# A nanobody against a DUF3293 protein

The surface this nanobody covers lies on a DUF3293 domain-containing protein from Alcaligenaceae. It combines a small hydrophobic loop, the face of a neighboring helix and the polar end of another helix.

Target sequence: MPNTSNSVCIRQAFDAARYVIEAPGADIVLHIGQASTAARALLIALEANCAALITAYNPGGCVVDHAINQAAQRALQRDTEALGLTSMQGYNSAEDGSPPIEPTVVLFRPSQAEADALAQRYGQLAYVLLGQEGMPVLRWL

Starting nanobody: EVQLVESGGGLVQAGESLRLSCAASGSTDGIVLTGWYRQPPGKQREGVAAINSYDVQLYAESVKGRFAISKANAKNTVYLQMNSLRPEDTAVYYCKVIRAMRTYWGQGTQVTVSS

Modelled complex:
Amino acid sequence: MPNTSNSVCIRQAFDAARYVIEAPGADIVLHIGQASTAARALLIALEANCAALITAYNPGGCVVDHAINQAAQRALQRDTEALGLTSMQGYNSAEDGSPPIEPTVVLFRPSQAEADALAQRYGQLAYVLLGQEGMPVLRWL
Amino acid sequence: EVQLVESGGGLVQAGESLRLSCAASGSTDGIVLTGWYRQPPGKQREGVAAINSYDVQLYAESVKGRFAISKANAKNTVYLQMNSLRPEDTAVYYCKVIRAMRTYWGQGTQVTVSS
Repeated sequence: MPNTSNSVCIRQAFDAARYVIEAPGADIVLHIGQASTAARALLIALEANCAALITAYNPGGCVVDHAINQAAQRALQRDTEALGLTSMQGYNSAEDGSPPIEPTVVLFRPSQAEADALAQRYGQLAYVLLGQEGMPVLRWL
Repeated sequence: EVQLVESGGGLVQAGESLRLSCAASGSTDGIVLTGWYRQPPGKQREGVAAINSYDVQLYAESVKGRFAISKANAKNTVYLQMNSLRPEDTAVYYCKVIRAMRTYWGQGTQVTVSS
């Protein structure tokens, strides 16, 4: 069981991070727990009831070398393509926009089982679940 | 805590092979990723290969197709098979494990490839 102090710090960092969807026309910046009109509009335009933002970078919440992170993200992209779902690129960053920058795949209309399995396969502690109203929340695994 | 013991390094000629081993002991439940990293003389450490708990194998582009990472089920041991070695592969090779939001390093094993 992880140290309680470490778990709280990790959750706070994940809650505070910026989660960006690289949508056509303009980036959409998401903040956990804050509904986004732009995200809701994107979901409506895509006729999607949800999206998941998933990264393969830095599994276990630990910094990983760039070459290994890149290899993992390419593998994740292949896995998401195999699902045949509409997707976009994104990234997350620290609260102030600074590094580390982690690329994400934004996956539209995944089942919960599909999104969970992808995140678990790449050792992720959580991923962002974007609900129909444009409200991003963290789903902890 | 996790302890890591690397072995298998040595001096070889270009074109030859070596197999590195990383044996993990201690609190090994919950290992998320085991990887090999190398530090060439006078250069920064770089990632080489990694394998996760779902057996996804990951490689840096410079070694893809020449190196193969694998793990032994009951031994808590990860192997790096290094084929077609080149002088550029000369480095200290380190094993690294990520477990429960912590990172653990081995002490390293020297690999020298002469032309």

Residues are numbered sequentially along each chain, not by an antibody scheme. Nothing here has been made or tested: structures and binding effects alike are predictions. Every mutation is in the binder, and each design is built from and compared with the running best, initially the starting nanobody.

## CDR2 and CDR3 at the helices and loop

Problem: What do Y54->T and L58->I do together in CDR2?

Solution: They bring a large predicted loss. Y54 originally rests against target Q120 and R121, and L58 against target I68, A71 and A72. With these β-branched replacements, the model cannot place the binder reliably. Either mutation could be responsible.

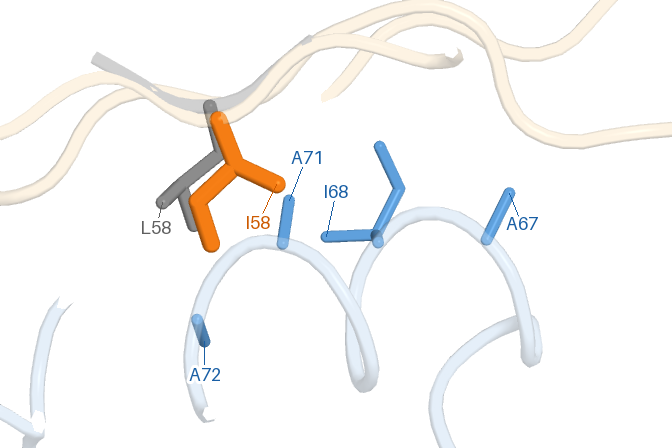
L58->I overlaid on the earlier pose near target A67, I68, A71 and A72, with the old side chain gray, the new one orange and target residues blue. In every panel, a dashed line is a polar contact in that particular model; the text follows the consensus of the predictions, so the two can differ.

Problem: How does CDR3 take K96->V, I98->M and R102->I?

Solution: This design is much less likely to bind, by the model. Valine cannot make K96's hydrogen bond to the backbone of target V63. I98 lies against target C62, while R102 only grazes target N6 and C62. No dependable complex emerges, and the three effects cannot be separated.

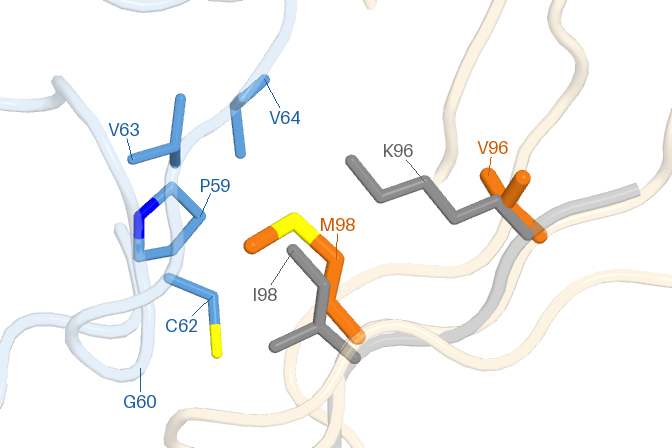
I98->M and K96->V overlaid on the earlier pose near target P59, C62, V63 and V64.

Problem: What follows from Y54->R with L58->G in CDR2?

Solution: The pair comes out far behind in the prediction, with an uncertain placement. Glycine removes the side chain covering target I68, A71 and A72, and arginine puts a positive charge where tyrosine meets target R121. Both are plausible costs.

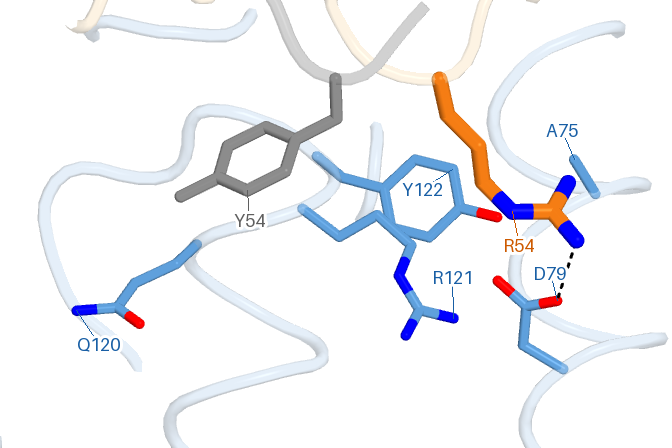
Y54->R with target A75, D79, Q120, R121 and Y122.

Problem: What about Y54->R alone?

Solution: It is enough for a large predicted loss, again without a trustworthy pose. A flat ring probably suits the long side chains of target Q120 and R121 better than a flexible, charged chain does.

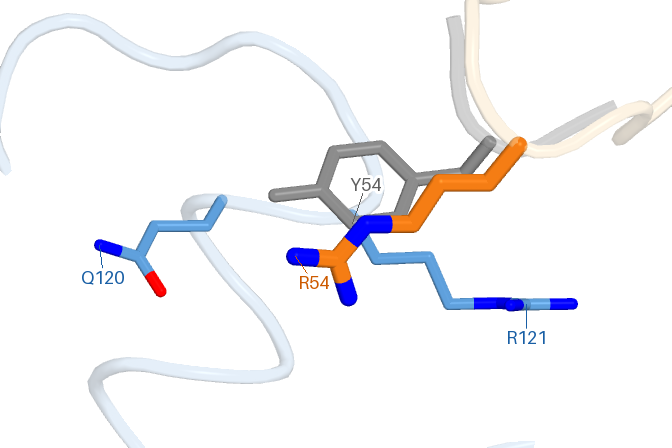
Y54->R overlaid on the earlier pose beside target Q120 and R121.

Problem: What happens with M101->N in CDR3?

Solution: The prediction is about level, so the running best stays. Methionine touches target I10 and L125, whereas the shorter, polar asparagine keeps only I10. The hydrophobic contact with L125 appears dispensable.

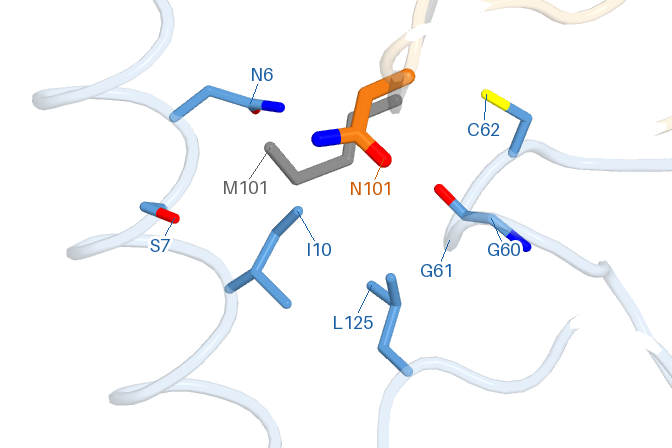
M101->N among target N6, S7, I10, C62 and L125.

Problem: How does Y59->W fare in CDR2?

Solution: It is less likely to bind, by the model, and its pose is uncertain. Binder Y59 only brushes target A71, so the contacts do not explain the result.

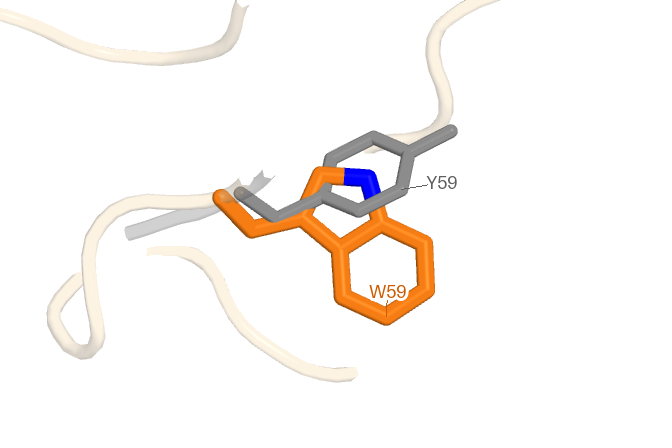
Y59->W, with no target residue close enough to be drawn.

Problem: And Y59->W combined with I98->L in CDR3?

Solution: The predicted loss is large. I98 sits against target C62, and leucine offers the same bulk with different branching. That may add to tryptophan's cost, although no reliable structure shows how.

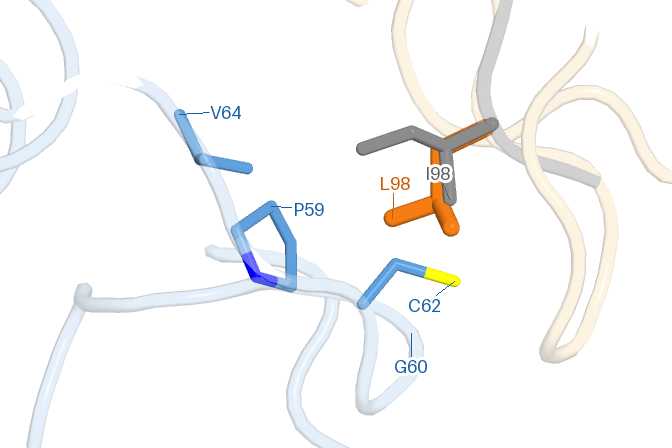
I98->L overlaid on the earlier pose near target P59, G60, C62 and V64.

Problem: What comes of L58->V in CDR2 with I98->L and T103->A in CDR3?

Solution: The design comes out behind in the prediction, with no settled placement. Valine has less reach toward target I68, A71 and A72, while I98 and, marginally, T103 border target C62. No single mutation can be blamed.

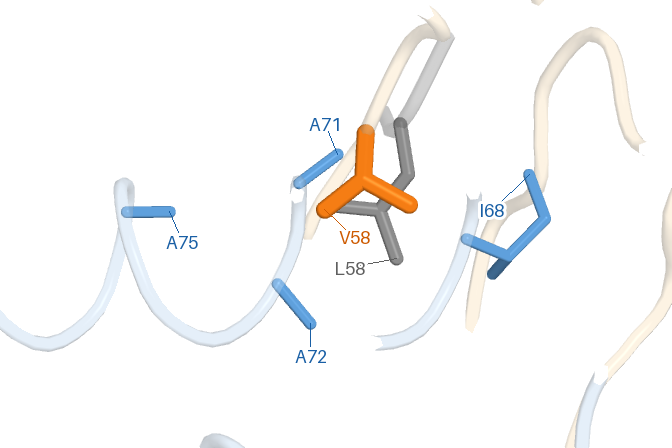
L58->V facing target I68, A71, A72 and A75.

## Around target Y122 and the P59 loop

Problem: What is the effect of V56->L in CDR2 with T103->D in CDR3?

Solution: A large predicted gain makes this the running best, and both mutations carry forward. Position 56 trades contact with target R121 for target Y122, an aromatic partner suited to leucine. D103, like threonine, only skims target C62, and binder M101 picks up target S7. These modest shifts do not reveal which mutation matters.

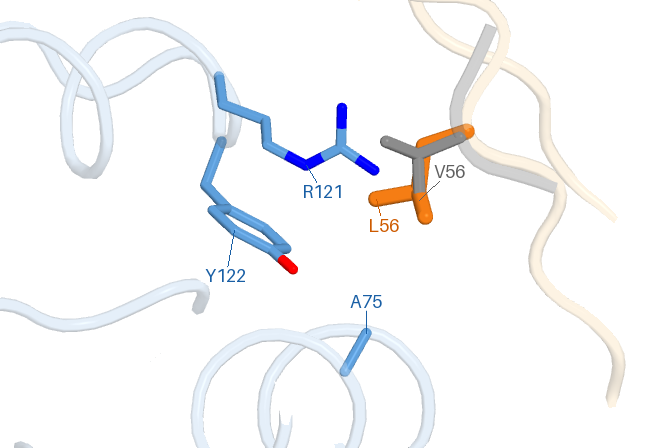
V56->L beside target A75, R121 and Y122.

Problem: How does L33->F in CDR1 combine with L56->V in CDR2 and M101->S in CDR3?

Solution: The trio comes out ahead in the prediction and becomes the running best. Where L33 now only grazes target P59 and V64, the larger phenylalanine presses against both and reaches target I68. V56 touches target R121 as well as Y122. S101 gives up target S7, I10 and L125 for a hydrogen bond to the backbone of target G60. Any of these could contribute.

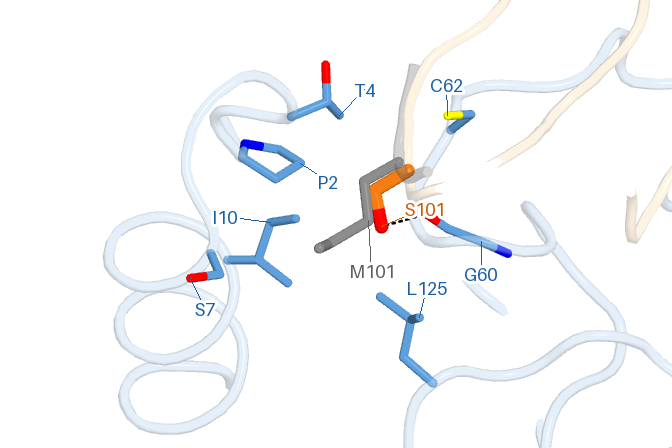
M101->S among target S7, I10, G60, C62 and L125.

Problem: What does V56->L do on its own in this background?

Solution: By the model, binding becomes much less likely. Valine fits against target R121 and Y122, but with leucine the placement is unreliable. Since leucine is part of an earlier predicted gain, its effect may depend on positions 33 and 101, or that gain may come from D103.

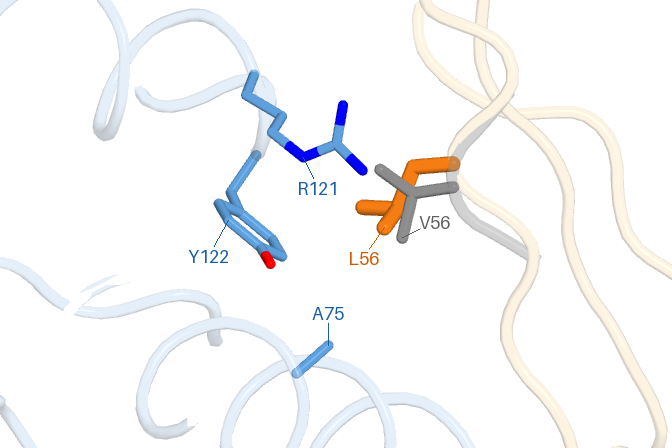
V56->L near target A75, R121 and Y122.

Problem: What results from F33->I in CDR1 and Y59->G in CDR2?

Solution: A large predicted loss follows, with no credible pose. Isoleucine lacks the ring that spans target P59, V64 and I68. Binder Y59 is only just in reach of target I68 and A71, but glycine could loosen the binder's backbone. Neither explanation is isolated.

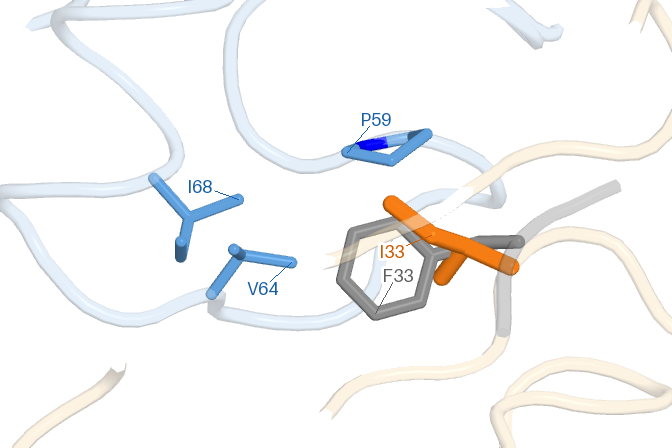
F33->I beside target P59, V64 and I68.

## Beside target R121, V64 and C62

Problem: How does Y54->L fare in CDR2?

Solution: It falls far behind in the prediction, and the model cannot settle on a complex. Leucine is uncharged, so repulsion from target R121 cannot explain every loss here. The results with threonine, arginine and leucine all fit a need for tyrosine's broad ring against target Q120 and R121.

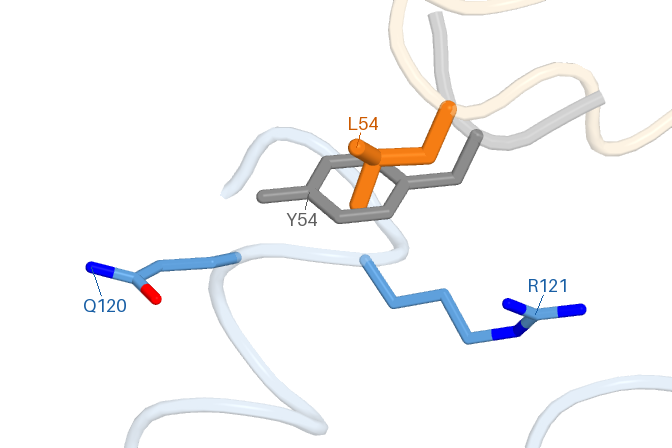
Y54->L next to target Q120 and R121.

Problem: What does K96->W do at the base of CDR3?

Solution: It delivers a large predicted gain and carries forward in the running best. The hydrogen bond to the backbone of target V63 gives way to a ring against target V64. Elsewhere, binder V32 gains contact with target G123, binder Y37 hydrogen-bonds to the backbone of target D65, and binder F33 loses target V64 and I68. A large nonpolar surface probably covers V64 better than a charged lysine or a small valine can.

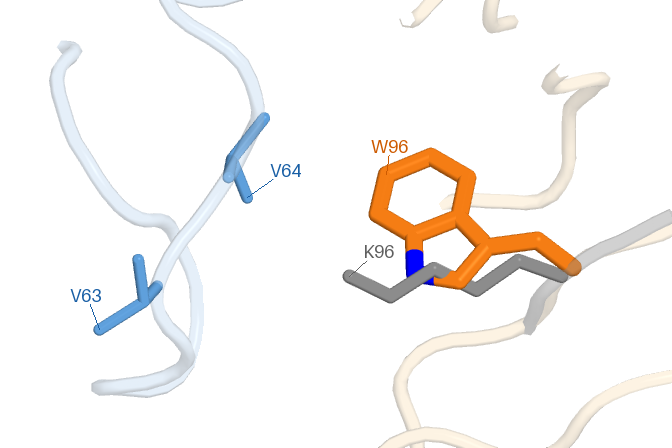
K96->W beside target V63 and V64.

Problem: What do S101->M and D103->E change in CDR3?

Solution: The prediction hardly moves, and neither mutation is kept. Methionine exchanges the hydrogen bond to target G60 for contacts with target S7, I10 and L125, while the longer glutamate reaches target C62 more fully. Touching more of this edge brings no evident benefit.

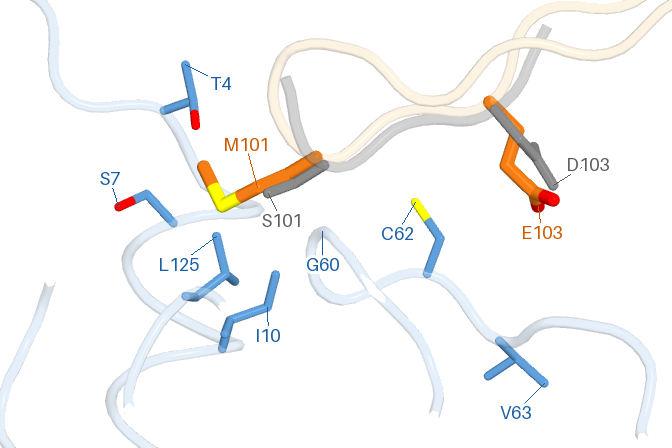
S101->M and D103->E near target S7, I10, G60, C62 and L125.

## What this target wants

The best design overall carries L33->F, K96->W, M101->S and T103->D, with valine restored at 56. It comes out far ahead of the start in the prediction, and its interface is modelled with confidence.

Final nanobody: EVQLVESGGGLVQAGESLRLSCAASGSTDGIVFTGWYRQPPGKQREGVAAINSYDVQLYAESVKGRFAISKANAKNTVYLQMNSLRPEDTAVYYCWVIRASRDYWGQGTQVTVSS

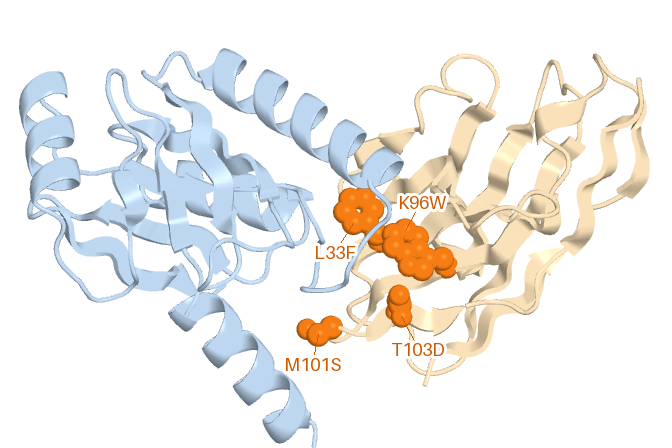
The whole final complex, with the target pale blue, the binder pale orange and side chains that differ from the start as orange spheres.

The predictions most clearly favor aromatic side chains at two binder positions: tyrosine at 54 against target Q120 and R121, and tryptophan at 96 against target V64. With F33 and S101 present, they also favor compact valine at 56, against target R121 and Y122.

The favored design has further hydrophobic contacts, though no mutation isolates them: binder F33 on target P59, binder I98 on target P59 and C62, and binder L58 on target I68, A71 and A72. Its polar anchors are never varied. Binder Y37 and G47 hydrogen-bond to target D65, binder N52 to the backbone of target R121, and binder E61 forms a salt bridge with target R74.

Binder position 101 appears to accept polar or hydrophobic side chains, and either acid seems tolerated at 103. The predictions argue against replacing Y54 with arginine or leucine, enlarging V56 to leucine in this background, or putting tryptophan at binder position 59.